# Fitting a helical minibinder to a restriction endonuclease

A surface that mixes hydrophobic side chains with charged ones poses a double problem. A binder must cover the nonpolar patches, yet any charge it shields from water needs a polar partner in return. The target here, a restriction endonuclease from Bacteria candidate phyla, presents such a surface, built largely from helices.

Target sequence: MVTVSLFEQLAKDILDYYFKGLQVKDNIRPVWSQGLEIDRYYPQLGVAVEFQGPQHYKMISSMQTPEKFQNQLKYDSVKRSLAVKNGIFFFPLSIFDFSEVSHQRTAEKIRAYGMDFARKNKDEMLYNKLSRMLIGRYFDPQIFRRLDGIKNRHP

Starting binder, 86 residues: MEELKRQVDELAKSPDPSKAGLQIALKVYYKSVNLVNAVEQALFFNRKDKKKAKELRKLLKKAEKVHKKMTKVLFKTIKRYAKANQ

The two are predicted to dock like this:
């Protein structure tokens, strides 16, 4: 059972804005992952996303032993390897990928990989839908203020 | 890339098993992950430029080597930290 952090929820809201209408699966174990859980998976885009909270890159949680932390890093590495082996692009995304400035680039990257995947699978309807997608300013400034609050608490 | 390689090499020579040393190793580890991802993305966006793609594939292999080395350094540091805190 996974508790969704505020960062993960806000990041998902931004992604949902851009990729509305596409099949999305959260906290799922797709066939290609050999039982490992993926935070968010877009099967039509061939994109898997792992949301890395601010404490991920700063310090070991008091609820983790060094052994558990090491195993977590090994599992993250295995997830990436399995995704690559199966033609799935693996996106480890942090709060820095969802700022008011950076979120557009994040969405453009996911779209670009999704277009490539759709072309390879001869899904022309999806390819054209993605190519027409407008990636511009996300108009909910409240979400970015909340993300900045999280970033400032966990610099 | 050369700055990160130097940081990895330095940490490999003098692993610090303290909590502070582990935090530094973790930070450098994630820098190496971010480098691999950045080069991989650059390769994807420049894949049609044959000359640039060839250069980026070489850079990706170098970045993956640095990441692999730093992964070993981090795991060694974690093991020593765990042993020191038994």
């Amino acid at each position: 059972m996974v508790t969704v952090s505020l960062f993960e929820q806000l990041a998902k809201d931004i992604l949902d804005y851009y990729f509305k209408g596409l099949q999305v699966k959260d906290n799922i174990r797709p066939v290609w992952s050999q039982g490992l859980e993926i935070d968010r998976y877009y099967p039509q885009l061939g994109v898997a996303v792992e949301f890395q909270g601010p404490q991920h890159y700063k310090m070991i949680s008091s609820m983790q032993t060094p052994e558990k932390f090491q195993n977590q890093l090994k599992y993250d590495s295995v997830k990436r390897s399995l995704a690559v082996k199966n033609g799935i692009f693996f996106f480890p995304l942090s709060i820095f990928d969802f700022s008011e400035v950076s979120h557009q680039r994040t969405a453009e990257k996911i779209r670009a990989y999704g277009m490539d995947f759709a072309r390879k699978n001869k899904d022309e309807m999806l390819y054209n839908k993605l190519s027409r997608m407008l990636i511009g300013r996300y108009f909910d400034p409240q979400i970015f203020r909340r993300l900045d609050g999280i970033k400032n608490r966990h610099p | 890339m050369e700055e990160l390689k130097r940081q990895v090499d330095e940490l490999a020579k003098s692993p610090d098993p303290s909590k502070a040393g582990l935090q530094i190793a973790l930070k450098v580890y994630y820098k190496s992950v971010n480098l691999v991802n950045a080069v991989e993305q650059a390769l994807f966006f420049n894949r049609k430029d044959k000359k640039k793609a060839k250069e980026l594939r070489k850079l990706l292999k170098k970045a993956e080597k640095v990441h692999k080395k730093m992964t070993k350094v981090l795991f060694k540091t974690i093991k020593r930290y765990a042993k020191a805190n038994q």

The structures and outcomes that follow are all predictions of a model, and nothing has been measured at the bench.

The starting binder meets the target mainly through its second and third helices. In helix 2, binder Phe44 and Phe45 lie against the region around target Ala112, and binder Glu40 forms a salt bridge with target Arg80. Helix 3 rests along the target helix that runs through Pro66, Phe69 and Leu73. Each candidate carries mutations in the binder and is compared with the reference, the best design so far.

## L26F, N37D and F75L

With L26F, N37D and F75L, the binder is less likely to bind, by the model. In the reference, these positions touch target Phe69, Pro92 and the stretch around Leu73, respectively. The candidate cannot be placed reliably on the target, so its contacts are unknown and no single mutation can be blamed.

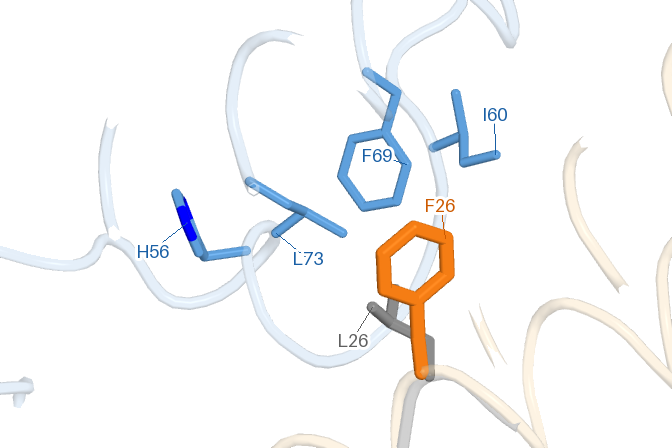
L26F overlaid on the earlier pose near target His56, Ile60, Phe69 and Leu73, with the old side chain gray, the new one orange and target residues blue. These views use one predicted model apiece and draw its polar contacts as dashes; the text goes by what most predictions agree on, which may be fewer bonds.

## K19L, F45Q and F75Y

Combining K19L, F45Q and F75Y lowers the predicted likelihood of binding. Binder Lys19, in a loop, has no lasting contact to lose, but Phe45 covers target Lys109 and Ala112, and Phe75 covers target Gln70, Leu73 and Lys74. Adding polarity at two packing positions may be costly, though the pose is too uncertain to tell.

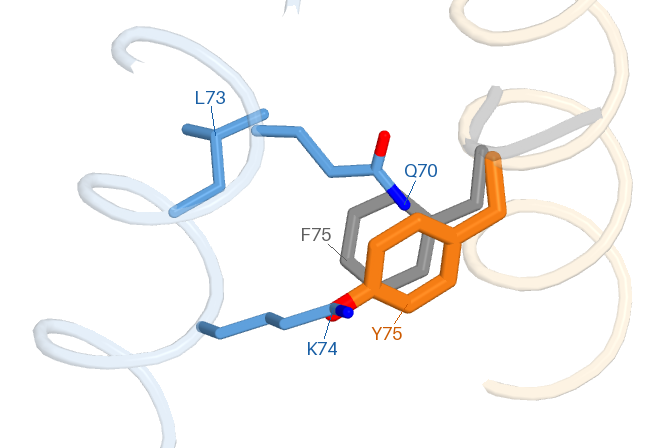
F75Y overlaid on the earlier pose beside target Gln70, Leu73 and Lys74.

## F44L

F44L alone makes binding less likely in the model. The reference's ring lies against target Ala112, Tyr113 and Asp116, whereas the leucine candidate finds no dependable pose. Since leucine is also hydrophobic, the position probably needs the size or flat face of a ring.

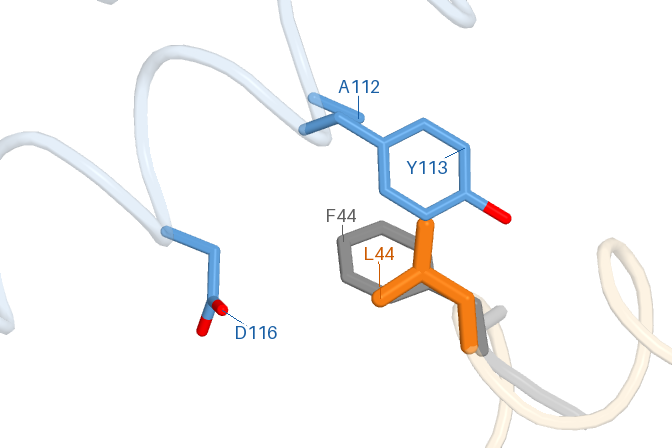
F44L overlaid on the earlier pose beside target Ala112, Tyr113 and Asp116.

## E40L, F44Y and F75H

The model rates a candidate with E40L, F44Y and F75H less likely to bind. Leucine cannot reproduce the salt bridge from binder Glu40 to target Arg80, and both phenylalanines become more polar rings. Any of these changes could matter, and again there is no trustworthy pose to consult. The starting design remains the reference.

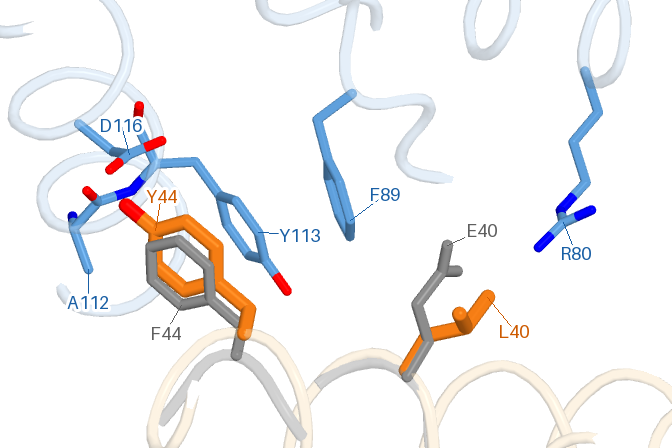
F44Y and E40L overlaid on the earlier pose near target Arg80, Phe89 and Tyr113.

## K19Q, V33Q and Q41F

K19Q, V33Q and Q41F give a candidate that is more likely to bind, by the model, and it becomes the reference. In helix 2, binder Phe41 gives up glutamine's hydrogen bond to target Lys109 but packs against both Lys109 and Tyr113. An aromatic ring plausibly suits the lysine's hydrocarbon stem and the neighboring tyrosine. Binder Gln33 reaches target Pro92, which valine did not, while position 19 stays unengaged. The credit belongs to the set.

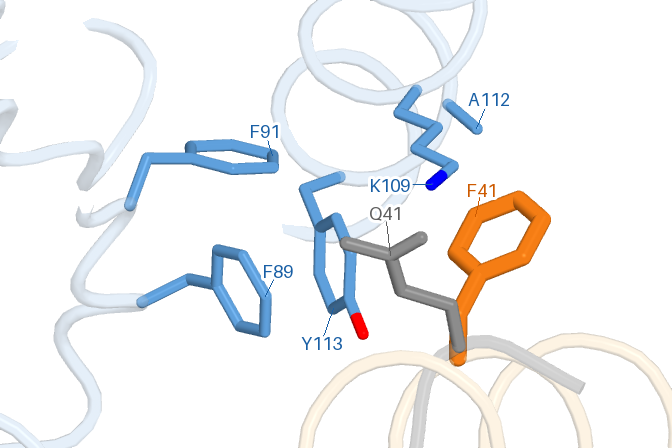
Q41F among target Phe89, Phe91, Lys109, Ala112 and Tyr113.

## T77A

T77A leaves the predicted chance of binding essentially unchanged. Neither threonine nor alanine at this helix 3 position keeps contact with the target, which fits the neutral result. The mutation is not retained.

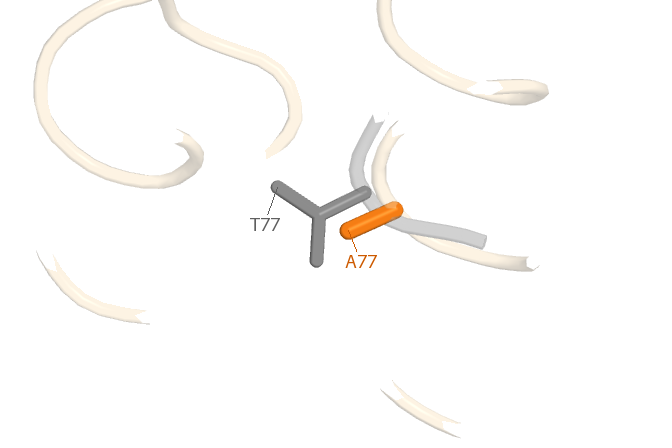
T77A, with no target residue near enough to draw.

## Q23Y, A38D and N85R

Binding becomes more likely, by the model, with Q23Y, A38D and N85R, and all three are carried forward. Where binder Ala38 made no contact, Asp38 forms salt bridges with target Arg105 and Lys109, a natural match for two neighboring positive charges. Binder position 23 moves from target Lys58 to Pro155, while Arg85 has no steady partner.

The pose also shifts, bringing binder Lys27 and Tyr30 onto target Phe96 and taking binder Phe44 off target Ala112. The gain may therefore reflect the new seating as well as the charge pairing.

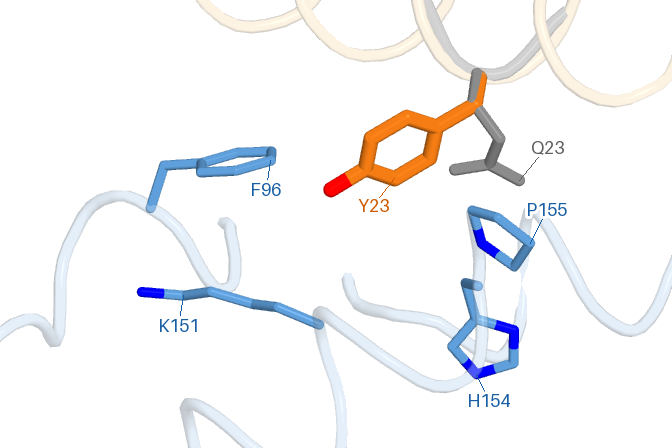
Q23Y near target Phe96, Lys151, His154 and Pro155, with the old binder overlaid on the new pose.

## Y30V, E40N and F45I

A candidate bearing Y30V, E40N and F45I is far less likely to bind, by the model, and is discarded. Binder Tyr30 spans target Gln52, Ser94 and Phe96 and hydrogen-bonds to His56; valine, short and without a hydroxyl, keeps only Phe96. Neutral Asn40 loses the salt bridge to target Arg80, and Ile45 fails to hold target Ala112 and Tyr113. The pose shifts too. Weakening three points along helix 2 at once probably explains the size of the drop.

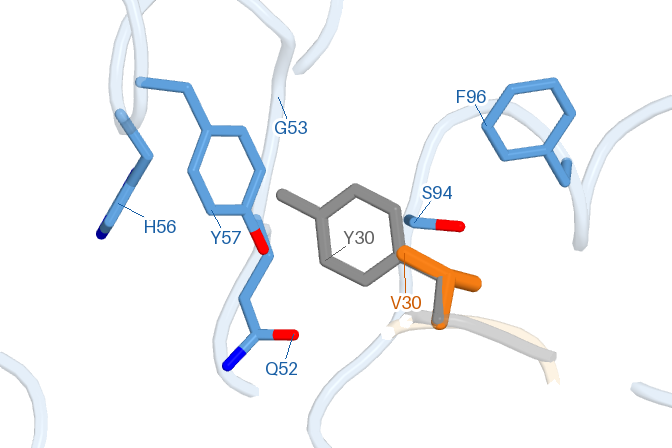
Y30V beside target Gln52, His56, Ser94 and Phe96.

## Q33N, F75H and Y81Q

The predicted likelihood of binding falls with Q33N, F75H and Y81Q, so the reference stands. Binder Gln33 hydrogen-bonds to target Gln52 and lies on Pro92, but asparagine, one methylene shorter, only grazes them. In helix 3, His75 keeps target Gln70 but loses Leu73, and Gln81 gives up tyrosine's contact with target Ile60. A new hydrogen bond from binder Arg85 to the target's Ser61 backbone apparently cannot make up for these losses.

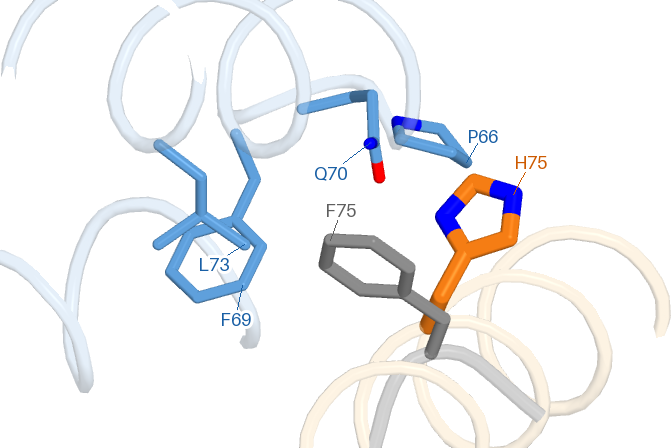
F75H near target Pro66, Phe69, Gln70 and Leu73.

## N37D

On its own, N37D makes the binder more likely to bind, by the model, and joins the reference. Binder Asn37 only brushes target Pro92, whereas Asp37 forms a salt bridge with target Arg80. The two side chains are nearly the same size, so charge is the probable cause, although packing also changes around target Ile60 and Leu73. This mutation was part of the first candidate too, which shows how a group's result can conceal a useful member.

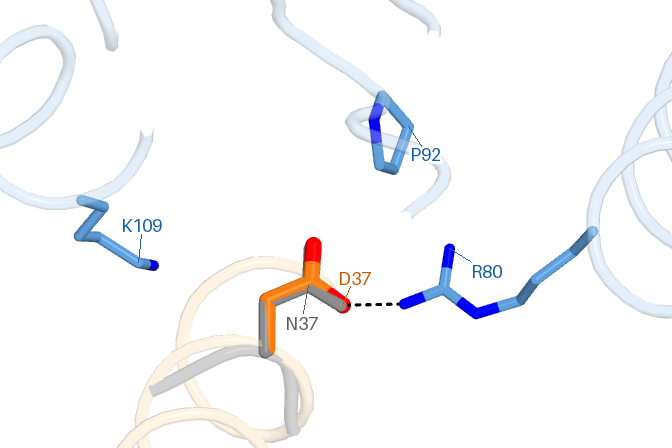
N37D among target Arg80, Pro92 and Lys109.

## F45K, T71K and F75L

Together, F45K, T71K and F75L make predicted binding less likely, and none is kept. Binder Phe45 covers target Ala112, Tyr113 and Asp116, while lysine settles on none of them. In helix 3, Lys71 gains packing against target Leu73, and Leu75 trades target Pro66 for Phe69. The lost ring at 45 is the most plausible culprit, although it is not tested alone.

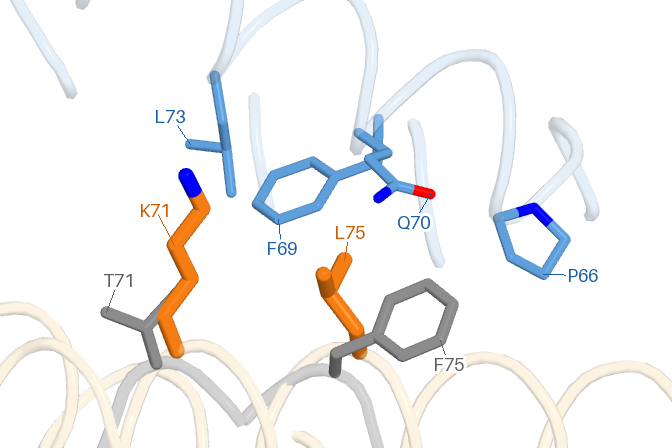
F75L and T71K beside target Pro66, Phe69, Gln70 and Leu73.

## P15E, S32T and F75L

With P15E, S32T and F75L, the model finds binding about as likely as before, and the reference is unchanged. Binder positions 15 and 32 have no steady target contact in either form. Leu75 again exchanges target Pro66 for Phe69 while keeping Gln70. Leucine thus seems tolerated here, pointing to the lysines as the trouble in the preceding candidate.

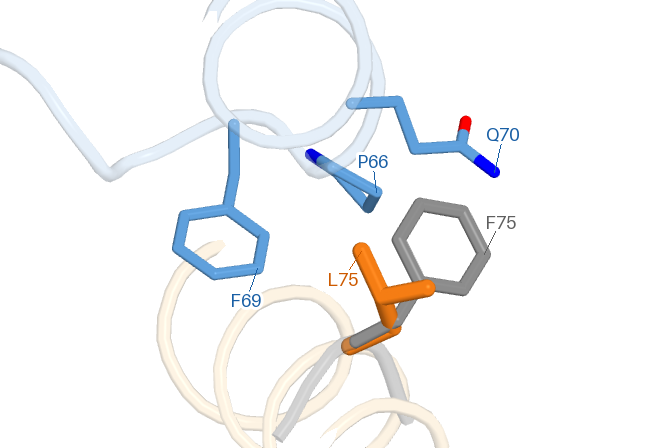
F75L beside target Pro66, Phe69 and Gln70.

## K27F, D37N and D38A

K27F, D37N and D38A leave the binder far less likely to bind, by the model, and are rejected. Removing both aspartates breaks their salt bridges to target Arg80, Arg105 and Lys109. Binder Asn37 hydrogen-bonds to the target's Pro92 backbone instead, and Phe27 adds target Pro155 to the existing Phe96 contact. The pose shifts, pulling binder Tyr30 off target Ser94 and Phe96. The result suggests that these new contacts are poor substitutes for charge pairing.

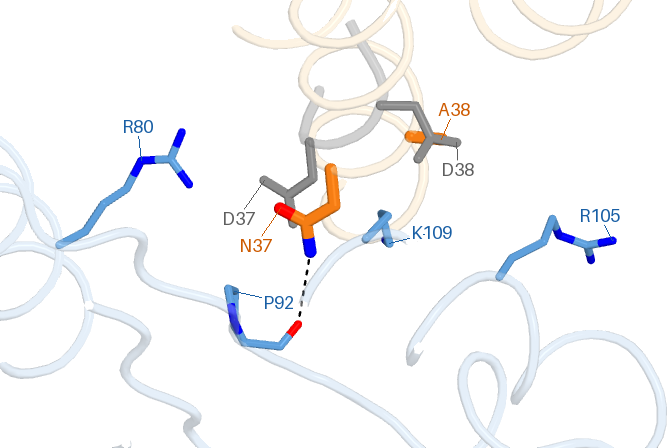
D37N and D38A near target Arg80, Pro92, Arg105 and Lys109.

## I24E, A42D and F75L

The model judges a candidate with I24E, A42D and F75L more likely to bind, making it the new reference. Binder Leu75 now touches target Pro66, Phe69 and Gln70 together, adding Phe69 to phenylalanine's contacts. Neither mutated position in helix 2 holds the target, before or after. Extra negative charge might suit the basic surface at a distance, but F75L has already appeared without a gain, and the contacts do not fully explain this one.

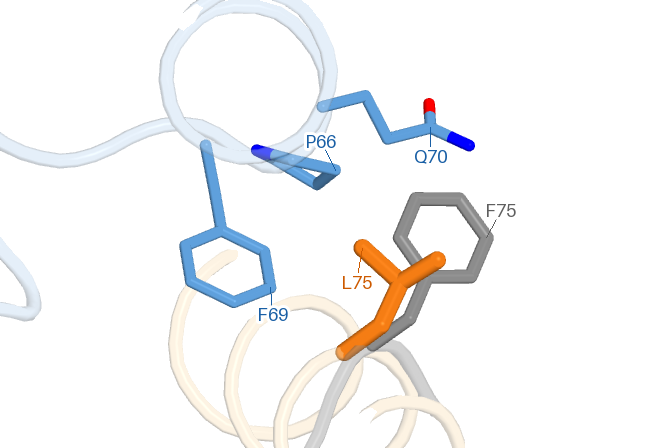
F75L with target Pro66, Phe69 and Gln70.

## Y23I, K27F and F45I

Introducing Y23I, K27F and F45I reduces the modelled likelihood of binding, and the reference stays. Binder Ile23 keeps target Tyr57 and His154 but loses Phe96. Ile45 scarcely reaches target Ala112, where phenylalanine also covered Tyr113 and Asp116. Binder Phe27 adds target Lys151, and Asp42 pairs with target Arg105, yet these gains seem too small to offset replacing two broad rings with branched side chains.

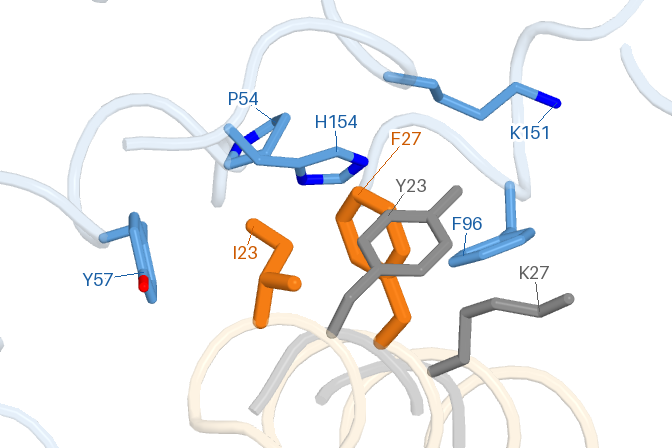
Y23I and K27F near target Tyr57, Phe96, Lys151 and His154.

## F41L, R47Y and L74V

F41L, R47Y and L74V yield a candidate less likely to bind, by the model, and it is set aside. Binder Leu41 retains target Lys109 and Tyr113 but loses Ala112, and its neighbors Phe44 and Phe45 lose target Phe89 and Tyr113, respectively. In the following loop, Tyr47 forfeits arginine's salt bridge to target Asp116. Binder Val74 still touches target Phe69, so the thinner aromatic cluster and the missing charge pair are the likelier causes.

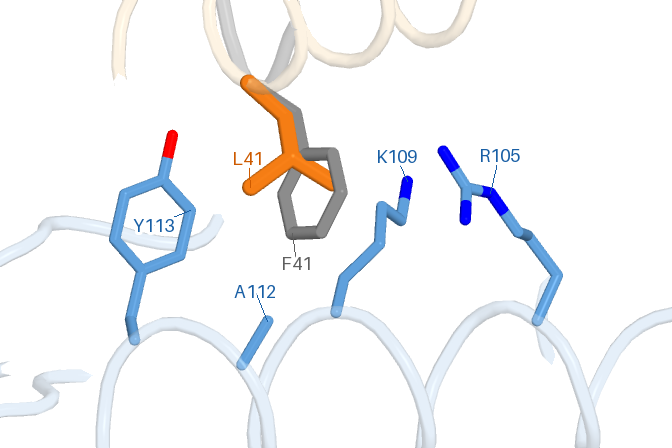
F41L beside target Arg105, Lys109, Ala112 and Tyr113.

## The resulting design

The best design carries K19Q, Q23Y, I24E, V33Q, N37D, A38D, Q41F, A42D, F75L and N85R. By the model, it is far more likely to bind than the starting binder, and its interface is predicted with confidence.

Final sequence: MEELKRQVDELAKSPDPSQAGLYEALKVYYKSQNLVDDVEFDLFFNRKDKKKAKELRKLLKKAEKVHKKMTKVLLKTIKRYAKARQ

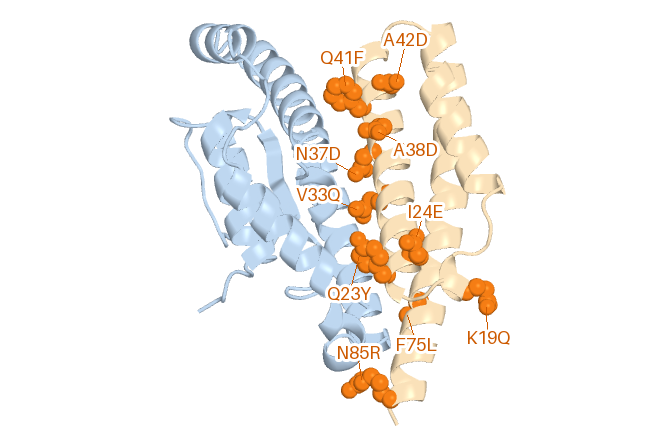
The final complex, with the target pale blue, the binder pale orange and side chains that differ from the start as orange spheres.

## What this target wants from a binder

The predictions favor an acidic middle on helix 2, flanked by aromatic rings. Binder Asp37 and Glu40 pair with target Arg80, and Asp38 with target Arg105 and Lys109. On one side, binder Phe41, Phe44 and Phe45 cluster around target Tyr113, with Arg47 meeting target Asp116 at the edge. On the other, binder Tyr23 and Tyr30 lie against target Phe96, while Gln33 has the length to hydrogen-bond to target Gln52. Along helix 3, the aliphatic Leu74, Leu75 and Ile78 gather on target Phe69, and Tyr81 and Arg85 meet target Ser61.

The predictions argue against neutralizing those acids, shortening Gln33, replacing the helix 2 rings with smaller or nonaromatic side chains, and placing polar rings at position 75. Single mutations support only Asp37 and Phe44 directly; the other preferences are inferred from combined changes and modelled contacts.